# Reading a nanobody interface, round by round

Target: MPPTVKLHVAIYRSGVYKHWSLFVEGATDSEKIILHAVGYSTRYRFEMQNSNARQSKSLVELVYLCDVPAFKVEAIKDTAKNAVIHNEFAGYNCQDYVLELLDDLEAEGIIDRGDATYAANKASVKGKQEGLA
Starting nanobody: EVQLVESGGGLVQPGGSLRLSCAASGYTLSDYIVGWYRQAPGKGREFVAAILSTGSTKYADSVKGRFTISRDNSKNTVYLQMNSLRAEDTAVYYCAARHARTGGPLYWGQGTQVTVSS

Co-folded model of the target and the binder:
């Protein structure tokens, strides 16, 4: 069986709304990666960090999504790097980035959107979204 | 070429309601983030509301609780329901759209006038 990594949404204490990232959790420290949009309204930019979300003092919650094959990690990084950040819409934030990144990973076939466990976990994450009407 | 056509603007009394529509040709709106902006005379263009391809909705503070953005995929149309209208809502309202996954240009409609006056 090929090795896998775990995907989570990491949720952190931050200003008005909580900050979100996609946390790619491999077995070793070098295989732990944070993918997110950082900044503030209309001024977000992509960042990637080799970092363990579990060790962040601001971490509020880590929501498990699914396992993916480890050989797909580079494709995950590329998808996150190329994901569109919509600074043209003042309400767009880091939580939107993560949800749209999940949609991108589904469209690329990296995540199986039809898997019931993943679908339930994604729905749980979406229910935590802030700043909605 | 992708075109956005706004409709539903008009003259309405304070406290009244209007429903704006943004219809598209040349693309499927569910693949786009779609937003409404407005511009009053002598002022800059102001964000009003957006609906993301994820279904998430966003609103400017000045319109929260009064305006609702929605999408009807069967009609390839995004709506802005405007209730409890106030004089300060008077503006030209523009629909704008950008492909959610590939980005590219931000497309704008021609605008529709909303006037709130006694």
């Amino acid at each position: 069986m090929p090795p896998t990594v775990k995907l989570h949404v990491a949720i952190y204490r931050s200003g008005v709304y909580k900050h979100w990232s996609l946390f790619v959790e491999g077995a070793t420290d070098s295989e732990k990666i944070i993918l997110h949009a950082v900044g503030y309204s209309t001024r977000y930019r992509f960042e990637m960090q080799n970092s363990n979300a579990r060790q962040s003092k601001s971490l509020v919650e880590l929501v498990y999504l699914c396992d993916v094959p480890a050989f797909k990690v580079e494709a995950i990084k590329d998808t996150a790097k190329n994901a569109v950040i919509h600074n043209e819409f003042a309400g767009y934030n880091c939580q939107d980035y993560v949800l749209e990144l999940l949609d991108d990973l589904e469209a690329e076939g990296i995540i199986d959107r039809g898997d019931a466990t993943y679908a339930a976990n994604k729905a749980s994450v979406k229910g935590k979204q802030e700043g909605l009407a | 070429e992708v075109q956005l056509v706004e409709s539903g603007g008009g003259l309405v009394q304070p406290g009244g309601s209007l429903r704006l529509s943004c219809a598209a040709s040349g693309y499927t709106l569910s693949d786009y983030i779609v937003g409404w902006y407005r511009q009053a005379p002598g002022k800059g263009r102001e964000f009003v509301a957006a609906i993301l391809s994820t279904g998430s909705t966003k609103y400017a503070d000045s319109v929260k609780g009064r305006f609702t953005i929605s999408r009807d995929n069967s009609k390839n149309t995004v709506y802005l329901q405007m209730n409890s209208l106030r004089a300060e809502d008077t503006a030209v309202y523009y629909c704008a759209a950008r492909h959610a996954r590939t980005g590219g240009p931000l497309y704008w409609g021609q605008g529709t006038q909303v006037t709130v006056s006694s």

The target is a PPPDE domain-containing protein from Eurotiomycetidae, and the binder is a nanobody, a single antibody domain that reaches out with three loops, CDR1 to CDR3. Residues are numbered sequentially along each chain, not by an antibody scheme. Every structure here is predicted, and every verdict on binding is computed from such structures rather than measured.

In the starting model, the nanobody covers three neighbouring parts of the target. One is a loop containing His86, Glu88, Phe89, Ala90 and Gly91. The next is an acidic helix with Asp96, Glu100 and Asp104. The last is the tail end of the chain, around Lys126, Gln129 and Ala133. CDR3 works mainly on the first two, with the binder's Arg98 paired to Glu88 and its Arg101 to Asp104. CDR2 spans the helix and the tail, and Ile33 of CDR1 rests against His86 and Phe89.

Each round changes the best design so far, and its changes are kept only if the prediction improves.

## Round 1

Problem: Could valine in place of Ile33, together with arginine in place of Ser56, boost the affinity of the binder for the target?

Solution: No, it likely reduces binding, and by a large margin, so neither change is kept. Ile33 in CDR1 sits against the target's His86 and Phe89, while Ser56 in CDR2 hydrogen-bonds to Gln129. The variant's pose is too uncertain to show what replaces these contacts. One possible reason is that a long, charged arginine fits poorly where a small serine sat.

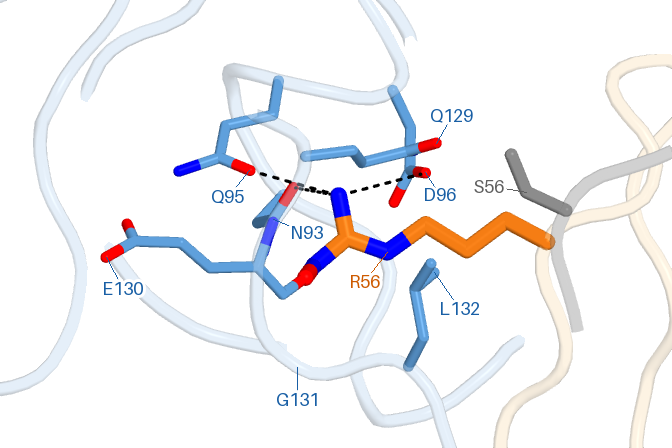
Arginine in place of Ser56, near the target's Asp96, Gln129 and Leu132, with the old side chain in gray, the new one in orange and the target's residues in blue. Each close-up shows one of several predicted models, with close polar atoms joined by dashes; the description keeps to bonds found in a majority of the models.

## Round 2

Problem: Would a variant with valine in place of Ile33 and aspartate in place of Gly104 be a stronger or a weaker candidate for binding the target?

Solution: Weaker, it seems, and the best design so far stays as it was. Gly104 in CDR3 has no lasting contact with the target, so the change at Ile33 touches the interface more directly. Valine is slightly smaller and may cover His86 and Phe89 less well. With no dependable pose for the variant, the two changes can't be told apart.

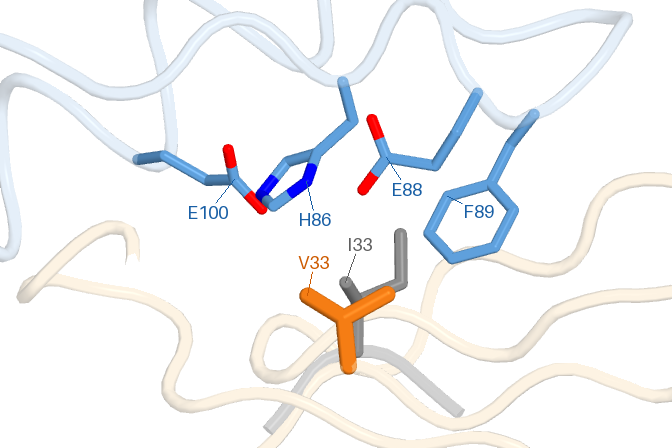
Valine in place of Ile33, near the target's His86, Glu88 and Phe89.

## Round 3

Problem: Would you expect tyrosine in place of Val34, leucine in place of His99 and aspartate in place of Arg101 to destabilise the binder–target complex?

Solution: Yes, the complex is likely destabilised, and severely; all three changes are dropped. Val34 and His99 make only slight contact, with Phe89 and His86 respectively. Arg101 does more, forming a salt bridge with the target's Asp104. Aspartate reverses that charge and would probably be repelled by the acidic helix, though the new pose is unreliable and the other two changes may contribute.

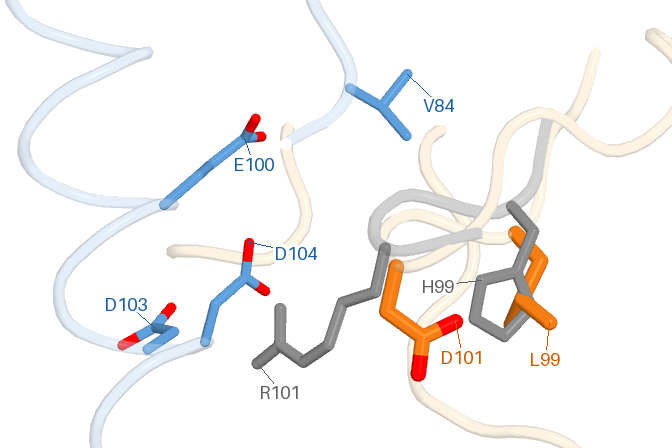
Aspartate in place of Arg101 and leucine in place of His99, laid onto the earlier design's pose, near the target's Val84, Glu100, Asp103 and Asp104.

## Round 4

Problem: Rate asparagine in place of Ser56 plus alanine in place of Arg101 for affinity: positive, negative or null?

Solution: Negative, most likely, and strongly so; the design is not updated. At the CDR2 end, Ser56 loses its place beside Gln129 to a somewhat larger polar residue. In CDR3, alanine has neither the charge nor the length to replace Arg101's salt bridge with Asp104, which may be the heavier loss. The model gives no trustworthy view of the new contacts.

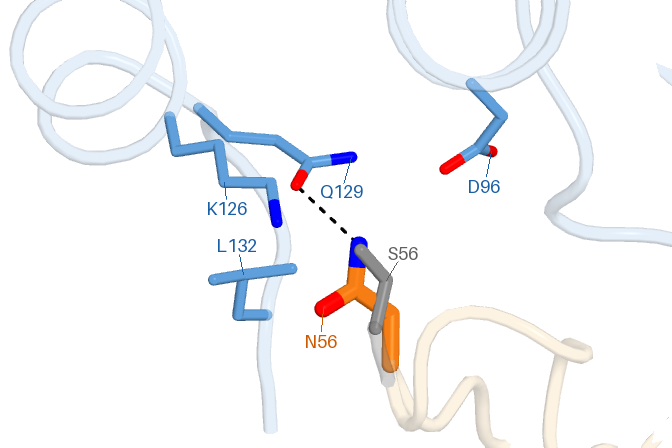
Asparagine in place of Ser56, near the target's Asp96, Lys126, Gln129 and Leu132.

## Round 5

Problem: Does the binder stick better to the target with asparagine in place of Ser53, glycine in place of Ala96 and threonine in place of Leu106?

Solution: No, the changes are predicted to make binding worse, and none is carried forward. Ser53 in CDR2 lies at the edge of contact with Glu100, and Ala96 in CDR3 is similarly marginal to Phe89. Leu106, also in CDR3, has the firmer role, resting against Glu88. Threonine is smaller and more polar, so it may cover less of that surface, but the uncertain pose leaves this open.

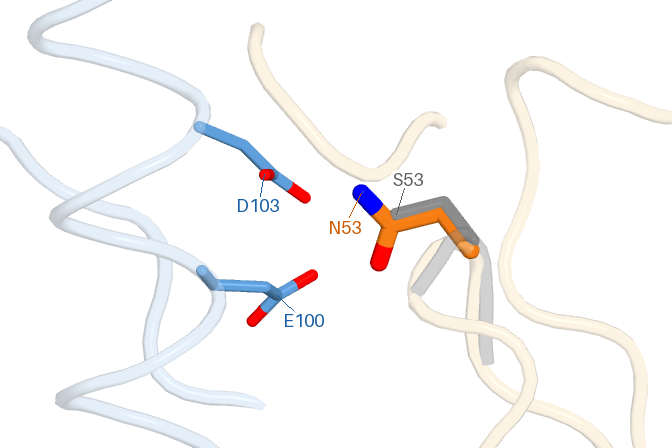
Asparagine in place of Ser53, near the target's Glu100 and Asp103.

## Round 6

Problem: Could phenylalanine in place of Leu52 and tyrosine in place of Arg101 boost the binder's affinity for the target?

Solution: Yes, the pair likely boosts binding, and by a large margin. Both changes are kept. In CDR2, Leu52 touched only Asp96; Phe52 reaches Tyr92 as well. In CDR3, Tyr101 gives up the salt bridge with Asp104, but lies against Glu100 and Asp103 and hydrogen-bonds to Asp103. The gain may come from aromatic surface plus a hydroxyl outdoing a single charge pair, although the two changes were not tested separately.

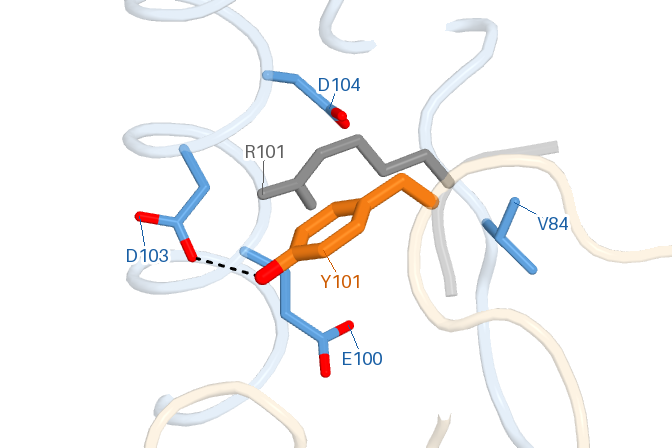
Tyrosine in place of Arg101, near the target's Val84, Glu100, Asp103 and Asp104.

## Round 7

Problem: Is a variant with alanine in place of Ser56 and lysine in place of Arg98 a stronger or a weaker candidate for binding the target?

Solution: Neither; it seems equivalent, so the best design so far is unchanged. Ala56 loses the hydrogen bond to Gln129 and makes only glancing contact there. Lys98 keeps the salt bridge with Glu88 and adds hydrogen bonds to His86 and the backbone of Ile85. Both lysine and arginine are positively charged, which probably explains why Glu88 accepts either.

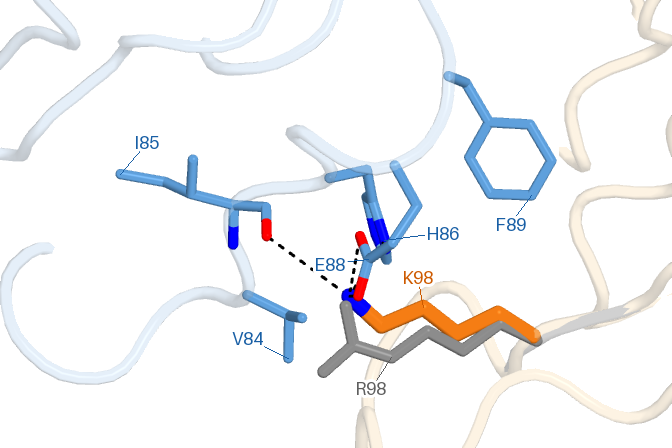
Lysine in place of Arg98, near the target's Ile85, His86, Glu88 and Phe89.

## Round 8

Problem: Would you expect valine in place of Tyr59 and lysine in place of Gly103 to destabilise the complex?

Solution: No, the complex is likely stabilised, and both changes join the design. Val59, at the end of CDR2, still rests on the target's Ala133, as Tyr59 did. Nearby, the backbones of the binder's Thr57 and the target's Ala133 now share a hydrogen bond. The smaller valine may allow that closer approach. Lys103 in CDR3 makes only light contact with Asn82 and Val84, so its share of the gain is unclear.

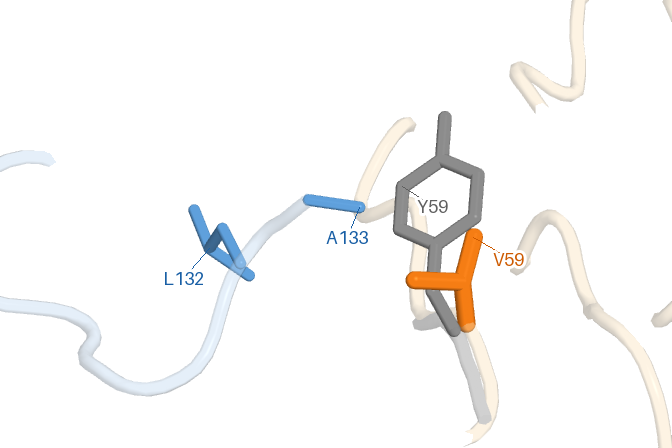
Valine in place of Tyr59, near the target's Leu132 and Ala133.

## Round 9

Problem: Are valine in place of Ile33, arginine in place of Lys58 and tyrosine in place of Thr102 together positive, negative or null for affinity?

Solution: Negative, most likely, so the three are set aside. Val33 still touches His86 and Phe89, and Arg58 repeats Lys58's contacts with Gly91 and Asp96. The visible shift is in CDR3. Tyr102 hydrogen-bonds to the target's Glu108, while neighbouring Tyr101 loses its hydrogen bond to Asp103 and moves to Asp104 and Ala107. A second bulky tyrosine may be crowding the first.

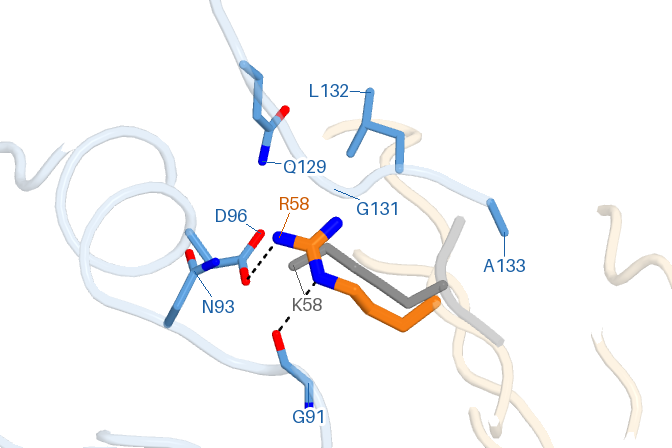
Arginine in place of Lys58, near the target's Gly91, Asp96, Gln129 and Ala133.

## Round 10

Problem: Does isoleucine in place of Val34, with phenylalanine in place of Ala96, make the binder stick better to the target?

Solution: No, binding is predicted to get worse, and neither change is kept. Phe96 gains a contact with the target's Phe89, where Ala96 offered almost none. Yet Phe47 comes away from Ala90 and Leu106 from Glu88. The larger side chain may be disturbing its neighbours, so that one new contact costs two old ones. Ile34 has no lasting contact of its own.

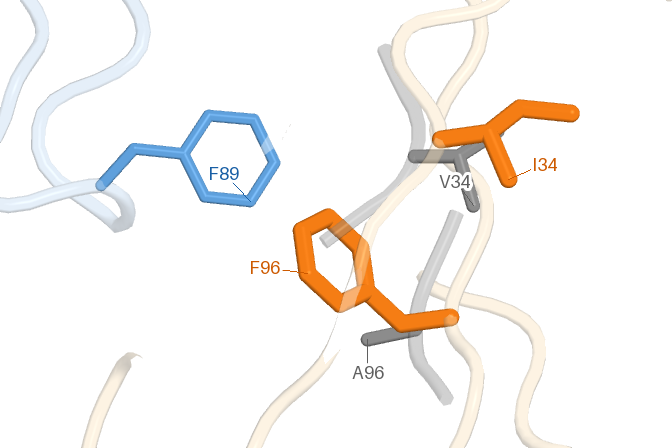
Phenylalanine in place of Ala96 and isoleucine in place of Val34, near the target's Phe89.

## Round 11

Problem: Could leucine in place of Phe52, tyrosine in place of Val59 and arginine in place of Tyr101 boost binding?

Solution: No, they likely reduce it, and by a large margin; the best design so far stands. Leu52 loses contact with Tyr92. Tyr59 still touches Ala133, but the nearby backbone bond from Thr57 disappears. Arg101 forms a salt bridge with Asp104 in exchange for Tyr101's contacts with Glu100 and Asp103. The losses may simply add up, and no single change can be blamed.

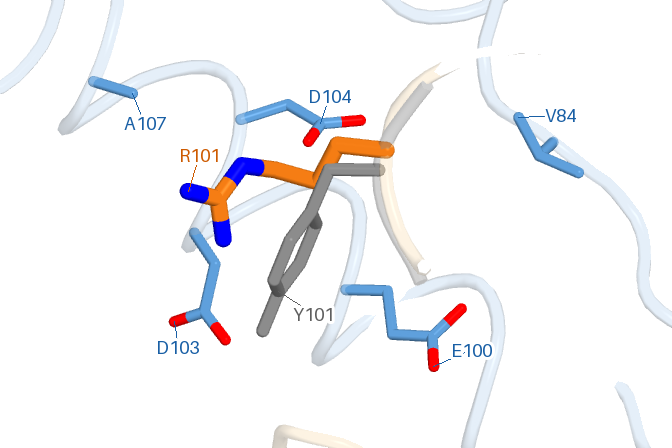
Arginine in place of Tyr101, near the target's Glu100, Asp103, Asp104 and Ala107.

## Round 12

Problem: Would valine in place of Ile33 and tyrosine in place of Val59 give a stronger or a weaker candidate?

Solution: Weaker, it seems, and by a wide margin, so both are rejected. Each new side chain touches the same target residues as the old one. What goes missing is the backbone bond between Thr57 and Ala133, along with Phe52's contact with Asp96. Tyrosine's extra bulk may be pushing this end of CDR2 away, though the contacts alone don't account for so large a drop.

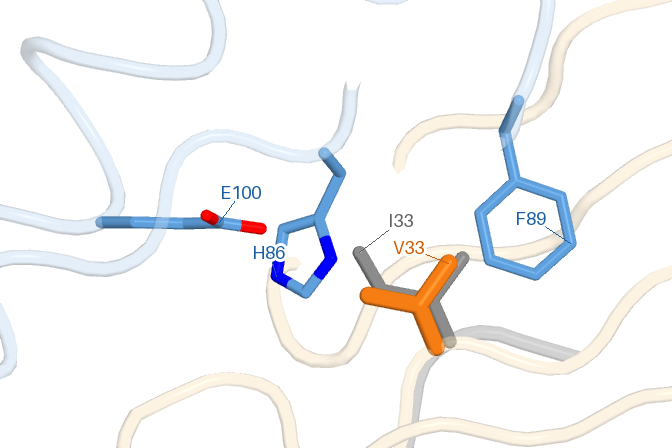
Valine in place of Ile33, near the target's His86, Phe89 and Glu100.

## Round 13

Problem: Would tryptophan in place of Phe52 and phenylalanine in place of Tyr101 be expected to destabilise the complex?

Solution: Yes, the complex is likely destabilised, and heavily; the design keeps Phe52 and Tyr101. Both replacements are aromatic, so aromaticity alone is not enough. Phe101 lacks the hydroxyl and cannot make Tyr101's hydrogen bond to Asp103, which may be part of the cost. Trp52 is bulkier beside Tyr92 and Asp96, but the unsettled pose hides its effect.

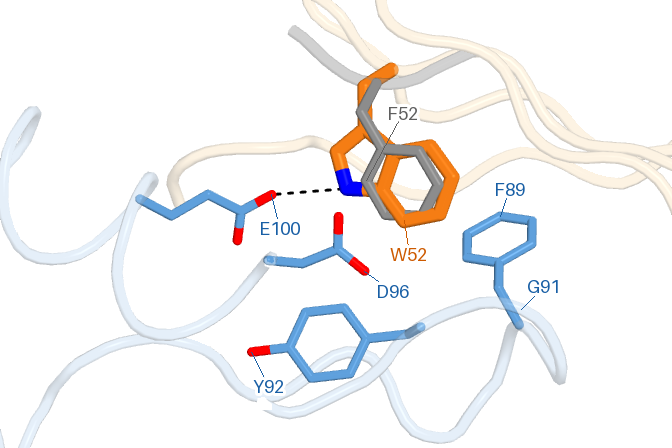
Tryptophan in place of Phe52, near the target's Tyr92, Asp96 and Glu100.

## Round 14

Problem: How do isoleucine in place of Val59 and lysine in place of Leu106 rate for affinity: positive, negative or null?

Solution: Negative, most likely, and strongly; neither is adopted. Ile59 still rests on Ala133. Lys106 lies against Glu88 and Phe89, but no salt bridge with Glu88 appears, and Tyr37 in the framework loses its contact with Phe89. A charged side chain may suit this greasy spot less well than leucine, yet the contacts do not fully explain the size of the fall.

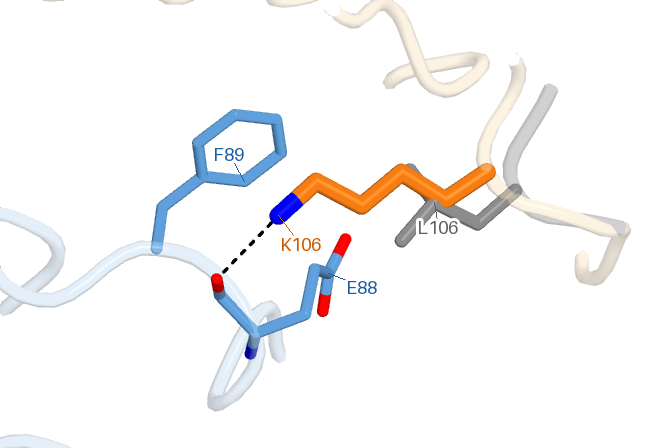
Lysine in place of Leu106, near the target's Glu88 and Phe89.

## Round 15

Problem: Does the binder stick better to the target with alanine in place of Ser56, lysine in place of Arg98 and isoleucine in place of Thr102?

Solution: Yes, binding is predicted to improve, and all three changes are kept. Lys98 again holds Glu88 and hydrogen-bonds to His86 and the backbone of Ile85, while Leu106 gains contact with Phe89. Ala56 gives up the bond to Gln129. Ile102 only brushes Val84, as Thr102 did, though its greasier side chain may suit that neighbour better. The first two changes made no difference in round 7, but Val59 and Lys103 were absent then, so Ile102 can't claim the gain outright.

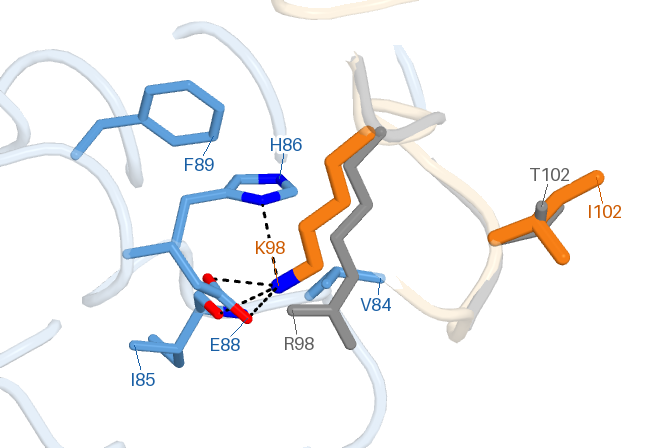
Lysine in place of Arg98 and isoleucine in place of Thr102, near the target's Val84, Ile85, His86, Glu88 and Phe89.

## The design that comes out on top

The best design overall is the one from round 15, predicted to bind far better than the starting nanobody. It carries Phe52, Ala56, Val59, Lys98, Tyr101, Ile102 and Lys103.

Final nanobody: EVQLVESGGGLVQPGGSLRLSCAASGYTLSDYIVGWYRQAPGKGREFVAAIFSTGATKVADSVKGRFTISRDNSKNTVYLQMNSLRAEDTAVYYCAAKHAYIKGPLYWGQGTQVTVSS

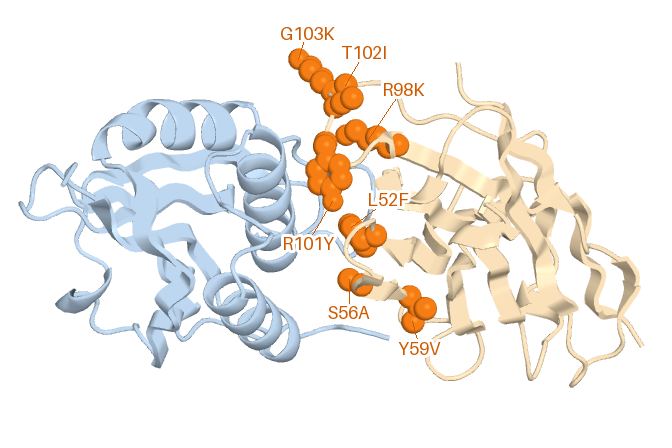
The whole final complex, with the target in pale blue, the binder in pale orange and the side chains that differ from the start as orange spheres.

## What this target wants from a binder

The predictions favor a positive side chain at position 98, facing Glu88; lysine and arginine both serve. Lys58 does similar work against Asp96.

Against the acidic helix, they favor tyrosine at 101, which combines an aromatic ring with a hydroxyl. Aspartate, alanine, arginine and phenylalanine there all appear in rounds that fall far behind. Phenylalanine at 52 likewise outlasts leucine and tryptophan.

Near the tail, valine at 59 goes with the Thr57 backbone bond to Ala133, and tyrosine goes with its loss. Position 56 tolerates serine or alanine, while the rounds with arginine or asparagine do badly.

Around His86 and Phe89, keep Ile33, Ala96 and Leu106: every round that replaces one of them loses. Avoid adding negative charge to CDR3, and be wary of extra bulk at 96 or 102. Most of these changes were tested in company, so treat each lesson as a strong hint, not an isolated effect.